# Exploring a nanobody interface with Killing trait

The target is Killing trait, from Gammaproteobacteria.

Target sequence: MSDTSGQDASSDDGNSAQELIQPHVNQSVALAVQSAADLLKNINTIETTVIGVASASWLANPAMVEYKEIIESATKTITFVSENLIKVGEAGASVLKDLKP

Starting nanobody, numbered sequentially along the chain: EVQLVESGGGVVQPGGSLRLSCAASGFTLSDYYVSWVRQAPGKGPEWVSSIIGKQGIKLYADSVKGRFTISRDNSKNTLYLQMNSLRPEDTALYYCARDSDDKDSPGLVVSSQGTLVTVSS

Modelled complex:
Amino acid sequence: MSDTSGQDASSDDGNSAQELIQPHVNQSVALAVQSAADLLKNINTIETTVIGVASASWLANPAMVEYKEIIESATKTITFVSENLIKVGEAGASVLKDLKP
Amino acid sequence: EVQLVESGGGVVQPGGSLRLSCAASGFTLSDYYVSWVRQAPGKGPEWVSSIIGKQGIKLYADSVKGRFTISRDNSKNTLYLQMNSLRPEDTALYYCARDSDDKDSPGLVVSSQGTLVTVSS
């Protein structure tokens, strides 16, 4: 290695830095995916409870179509957060792929 | 921008009362369903109450029904939770949340940071 290491456009210099930071990047991606999964778990817990209560209220008062709208909105939120987990997983895979050429 | 800012937490004795407030900006409360959620230390989130739509339909978890009252003041764009007959098991971080129906927001519930309510002697 030359004393004046050409750190400019050389990918070889990036390989050494990448080896040092790779475990931290792996950990950061794993934490992001876990956070998205935790969000889905929390949203599912909240929204399924709302669906249950709204369903019982709708049975007691079927003319009240707002309860149906609540159930539909809660279901949509669960679906959106499920899609968010997928997107986070895809972004994480992309980050790791870019670091491991 | 869309924000929810809560206040009113504190320490109260069992049987006491406390009123939480949540000021909304960047959206109209009556266009969304909005909720109070609480999280006790070491536990997952627990839905407490919601108020929904222009008509202000109110829902409560069984654990708080009869003791807590959700309300809103549309002229102040502010959500309230009146908590009466408080028990030690009501100790939690309370936050308000809006269901995300907006395409500009992720499907994540927009939420405040939370205010701590501690019920202890």

Every structure and binding outcome here comes from computation rather than experiment.

## The binder's CDR loops

What happens when the starting nanobody, our first template, receives Y33N in CDR1 and D99E in CDR3?

Prediction: The variant is expected to bind more weakly. In the template, binder Y33 hydrogen-bonds to target E47, and binder D99 puts a like charge near that glutamate. Asparagine may be too short to keep the bond, while E99 stays negative, but the variant yields no reliable pose to check.

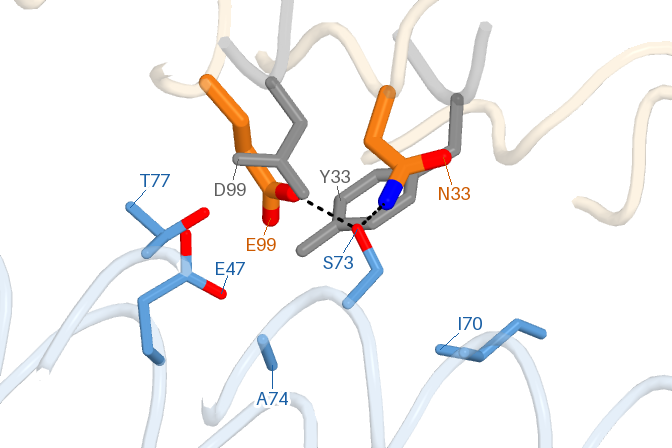
Y33N and D99E near target E47, S73 and T77, with old side chains gray, new ones orange and target residues blue. Only one of the repeated predictions is pictured each time, with dashes for its possible hydrogen bonds; the description keeps to bonds found in a majority of the models.

How does Y33S fare alongside G107P in CDR3?

Prediction: It comes out behind, with an uncertain placement. Serine probably cannot reach target E47 as tyrosine does. Binder G107 has no stable contact to lose, although proline could restrict the loop's shape.

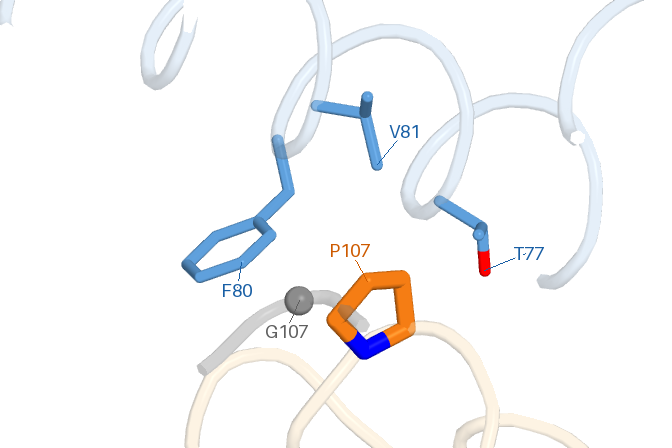
G107P beside target T77, F80 and V81.

What about Q55F in CDR2 with S105Y, G107A and V109K in CDR3?

Prediction: The combination is computed to be strongly unfavorable, and no dependable complex emerges. Phenylalanine cannot make binder Q55's hydrogen bond to target E66, and lysine brings charge where binder V109 rests against nonpolar target I43. Either could matter, as could the other two mutations.

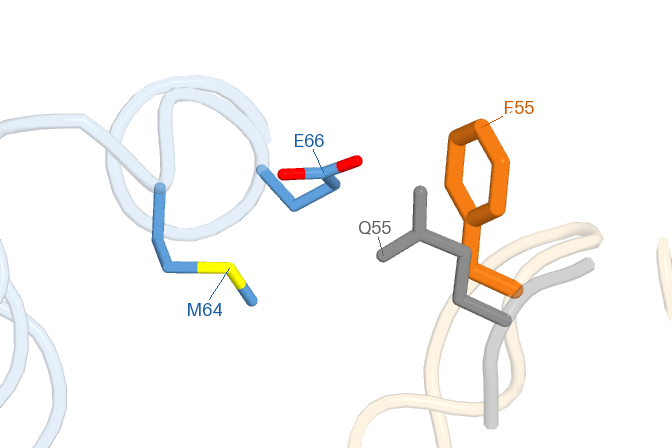
Q55F beside target M64 and E66.

What do the neighboring CDR3 mutations G107Y and L108S do?

Prediction: Modelled binding is essentially unchanged, so the template stays. The new tyrosine lies against target N84 and K87, while serine gives up leucine's faint contact with target L39 and F80. The gain and loss may cancel, or neither may matter much.

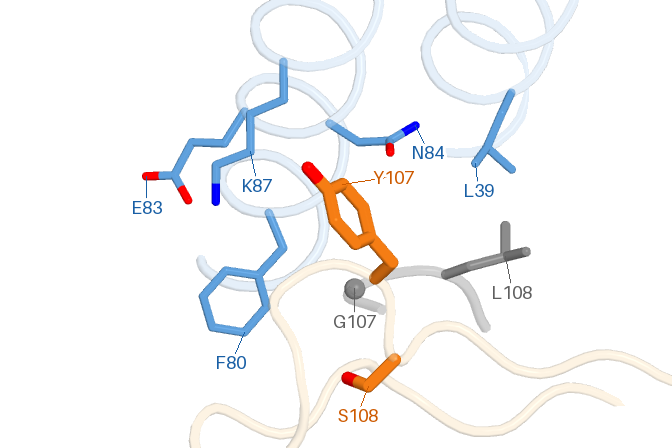
G107Y and L108S near target L39, F80, N84 and K87.

## Around target E47

What follows from adding positive charge with Y33R and, in CDR3, D104K?

Prediction: This variant is predicted to bind more tightly and becomes the template. Binder R33 replaces tyrosine's hydrogen bond with a salt bridge to target E47 and also presses against target A74. Binder position 104 has no lasting contact before or after, so the long, positive arginine is the likelier cause, though it is not tested alone.

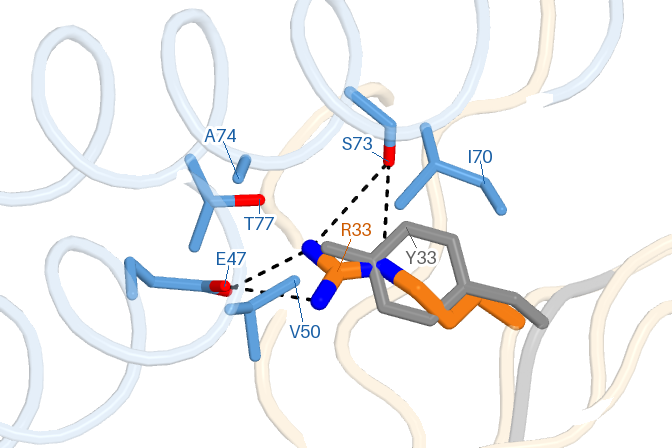
Y33R near target E47 and A74.

How does this template respond to R33F and V109D?

Prediction: It falls far behind, without a trustworthy pose. Phenylalanine cannot form the salt bridge with target E47. Aspartate puts charge where valine brushes target I43, T77 and V81, a largely nonpolar patch that would probably compensate poorly for stripping water from a carboxylate.

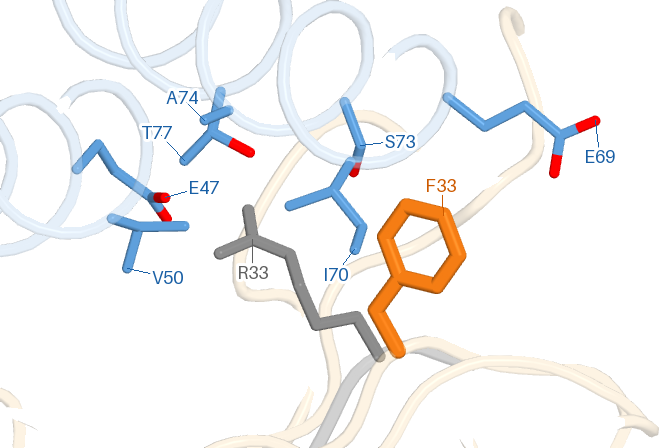
R33F near target E47, V50 and A74.

What if R33N is paired with G107Y?

Prediction: The pair is computed to be unfavorable. Binder N33 only grazes target S73, giving up arginine's contacts with target E47 and A74, and binder L59 loses touch with target A54. The new tyrosine settles against target V81, apparently too little compensation.

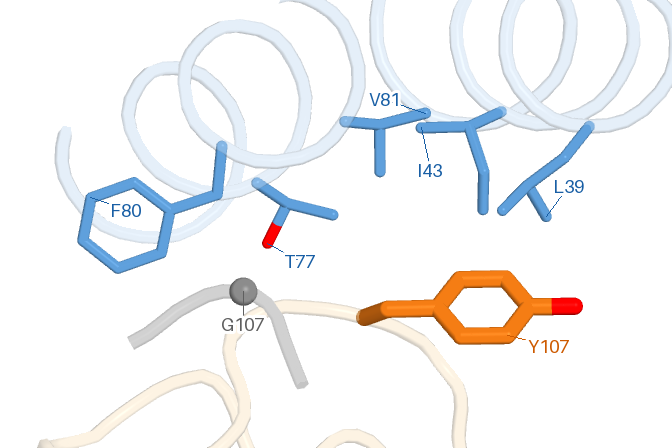
G107Y near target T77, F80 and V81.

Where does restoring tyrosine with R33Y, together with Q55A, leave the design?

Prediction: It is expected to bind more weakly. Binder Y33 now leans on target S73 without bonding to E47, and binder A55 loses glutamine's marginal contact with target E66. The missing salt bridge seems the larger cost.

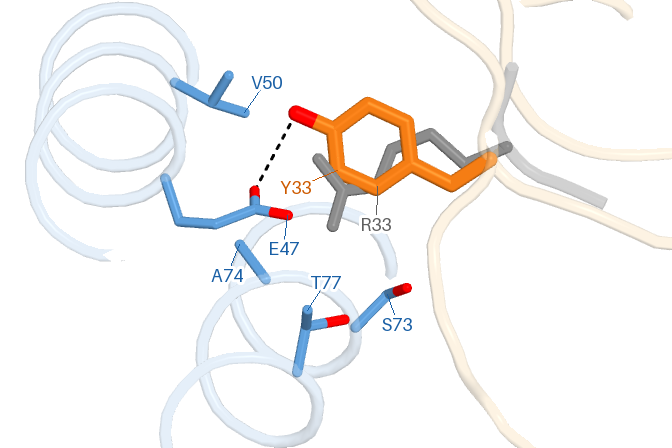
R33Y near target E47 and S73.

## The patch around target V53, Y67 and I70

What comes of two conservative mutations, R33K and, just past CDR2, L59V?

Prediction: The variant comes out behind. Lysine keeps the salt bridge to target E47 and contacts target S73 and A74. Binder L59 spans target V53, A54, Y67 and I70, whereas the shorter valine reaches only Y67 and I70. Lost hydrophobic packing is a plausible explanation, although lysine may also be an imperfect substitute for arginine.

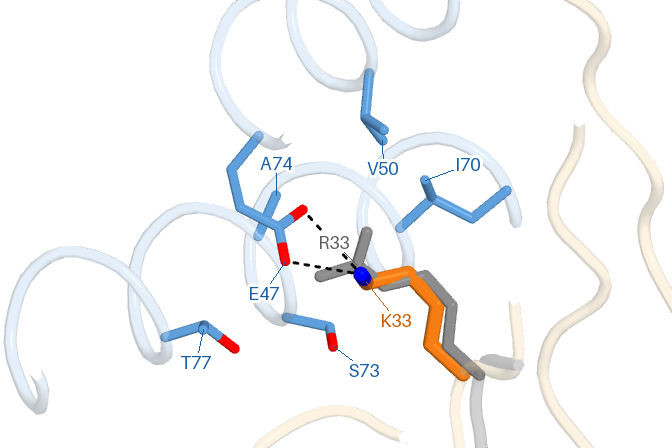
R33K near target E47, S73 and A74.

How does the larger side chain of L59F fare, with G107T?

Prediction: Computed binding is much weaker, and the binder's position is unresolved. A rigid ring may not fit where leucine does. Threonine could also crowd the spot where binder G107 skims target T77 and F80.

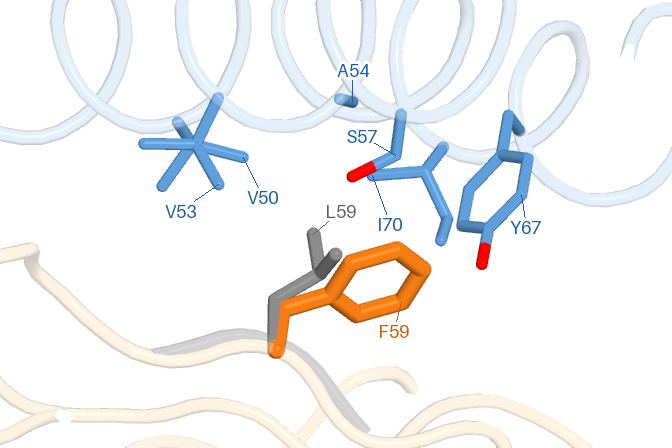
L59F, overlaid on the template's pose, near target V53, A54, Y67 and I70.

What happens when I57R, L59D, D99G and S100R redistribute charge around CDR2 and CDR3?

Prediction: The set is computed to be highly unfavorable and gives no convincing pose. In the template, binder I57 covers target M64, E66 and Y67, next to binder L59. Charging both hydrophobic positions probably disrupts this packing, though the CDR3 mutations may contribute.

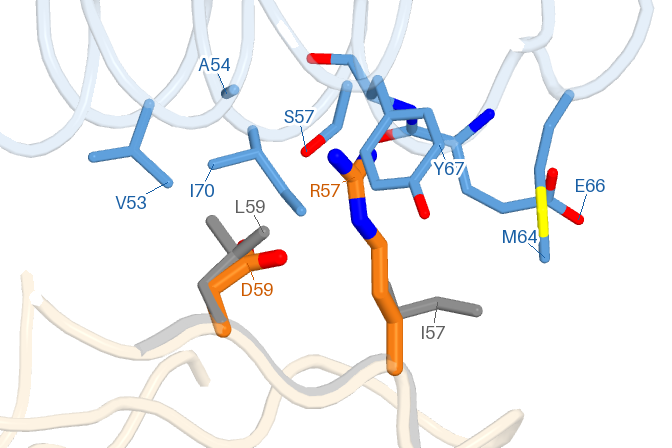
I57R and L59D, overlaid on the template's pose, near target V53, M64, E66 and Y67.

What is the effect of I52S in CDR2 with S100N in CDR3?

Prediction: The variant comes out ahead, and both mutations join the template. Binder S52 still meets target I70 despite its smaller size, and binder N100 gains a light touch on target T77. Elsewhere, binder D102 now forms a salt bridge with target K76 and contacts F80. This suggests that CDR3 sits differently, though neither mutation can be credited alone.

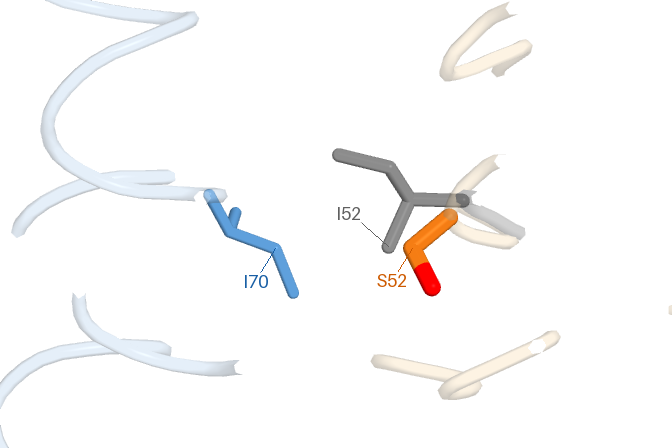
I52S beside target I70.

## The target helices facing CDR1 and CDR3

How do R33W, I57R, P106I and G107W fare together?

Prediction: The variant is predicted to bind far more weakly, with no well-defined arrangement on the target. Tryptophan cannot reproduce binder R33's salt bridge to target E47, and arginine's hydrogen bond to target S73 is also at stake. So is the packing of binder I57 against target E66, Y67 and I70, and of binder P106 against target F80.

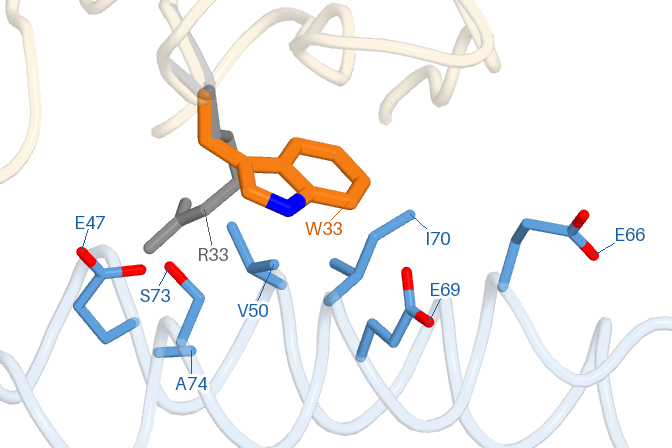
R33W, overlaid on the template's pose, near target E47, I70 and S73.

What does R33Y do when its partner is V109I?

Prediction: This pair lands far behind the template. Tyrosine lies against target V50, I70 and S73 but lacks arginine's polar bonds. Binder I109 does not hold valine's contact with target I43, and binder D102 leaves target F80.

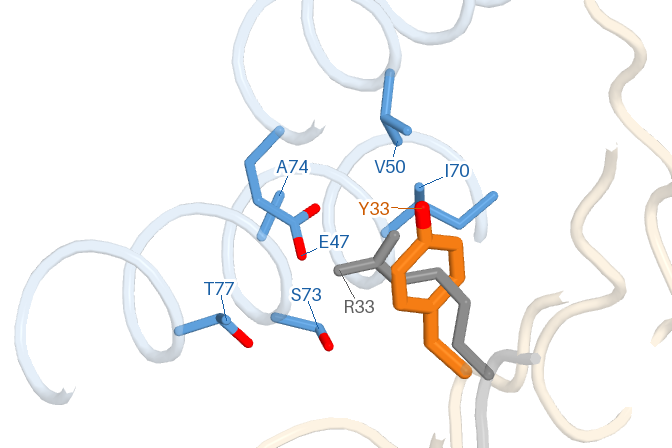
R33Y near target E47, V50, I70 and S73.

What results from combining Q55A, D99S, S105E and V109I?

Prediction: The combination is computed to be favorable and becomes the template. D99S gives up hydrogen bonds to target S73 and T77 but removes a negative charge near target E47. Binder I109 now reaches target L39 and V81 as well as I43. Binder A55 still meets target E66, binder E105 makes no stable contact, and binder D102 loses its packing against target F80.

Reduced repulsion and broader hydrophobic contact plausibly explain the gain. Q55A and V109I each appeared earlier in losing variants with R33Y, which points to arginine's removal as the shared problem.

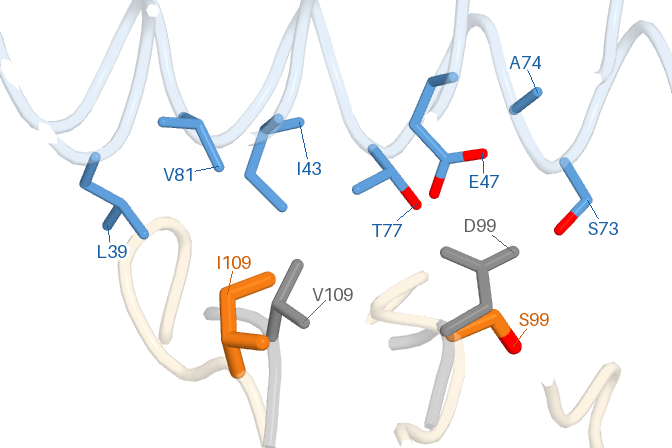
D99S and V109I near target L39, I43, E47, T77 and V81.

And what of R33F with S52A, N100S and I109G?

Prediction: Much weaker binding is expected, and the template stays. Phenylalanine contacts target V50 and I70 but leaves E47 without its salt bridge. Glycine abandons target L39, I43 and V81, although binder L108 picks up L39. Binder S100 loses the backbone hydrogen bond to target T77, while binder A52 keeps its contact with target I70.

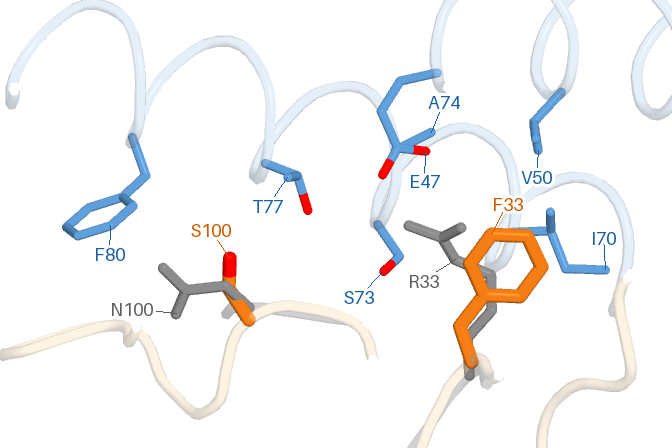
R33F and N100S near target E47, V50, I70 and T77.

## The whole interface

The best design carries Y33R, I52S, Q55A, D99S, S100N, D104K, S105E and V109I, and is predicted to bind far more tightly than the starting nanobody.

Final sequence: EVQLVESGGGVVQPGGSLRLSCAASGFTLSDYRVSWVRQAPGKGPEWVSSISGKAGIKLYADSVKGRFTISRDNSKNTLYLQMNSLRPEDTALYYCARSNDDKKEPGLIVSSQGTLVTVSS

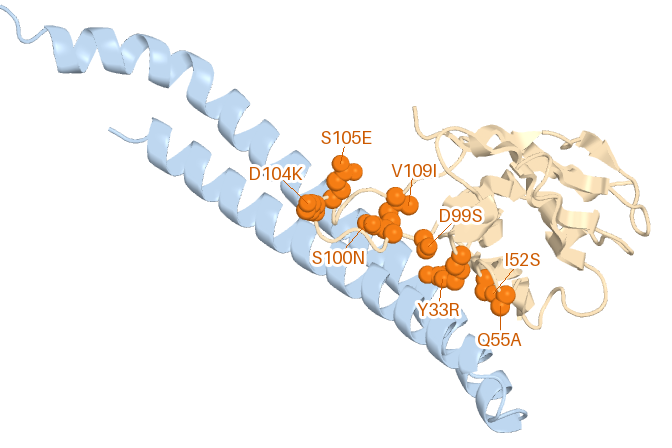
The final complex, with the target pale blue, the binder pale orange and the side chains that differ from the start as orange spheres.

The predictions favor arginine at binder position 33, bonding to target E47 and S73, with a neutral residue such as serine nearby at binder position 99. Every variant that replaces this arginine falls behind, although each also carries other mutations.

Around this polar center, they favor aliphatic side chains: binder I57 and L59 over the patch containing target Y67 and I70, and binder I109 against target L39, I43 and V81. The binder's framework residues V37, P45 and W47, never varied here, cover the target helix from N42 to V53. Small side chains suffice at binder positions 52 and 55. In CDR3, N100 makes a backbone hydrogen bond to target T77, while binder K103 and P106 rest on target F80.

On the evidence of these combined mutations, the predictions favor avoiding aromatic or short side chains at binder position 33, charge at 57, 59 or 109, a smaller or bulkier replacement for L59, and glycine at 109.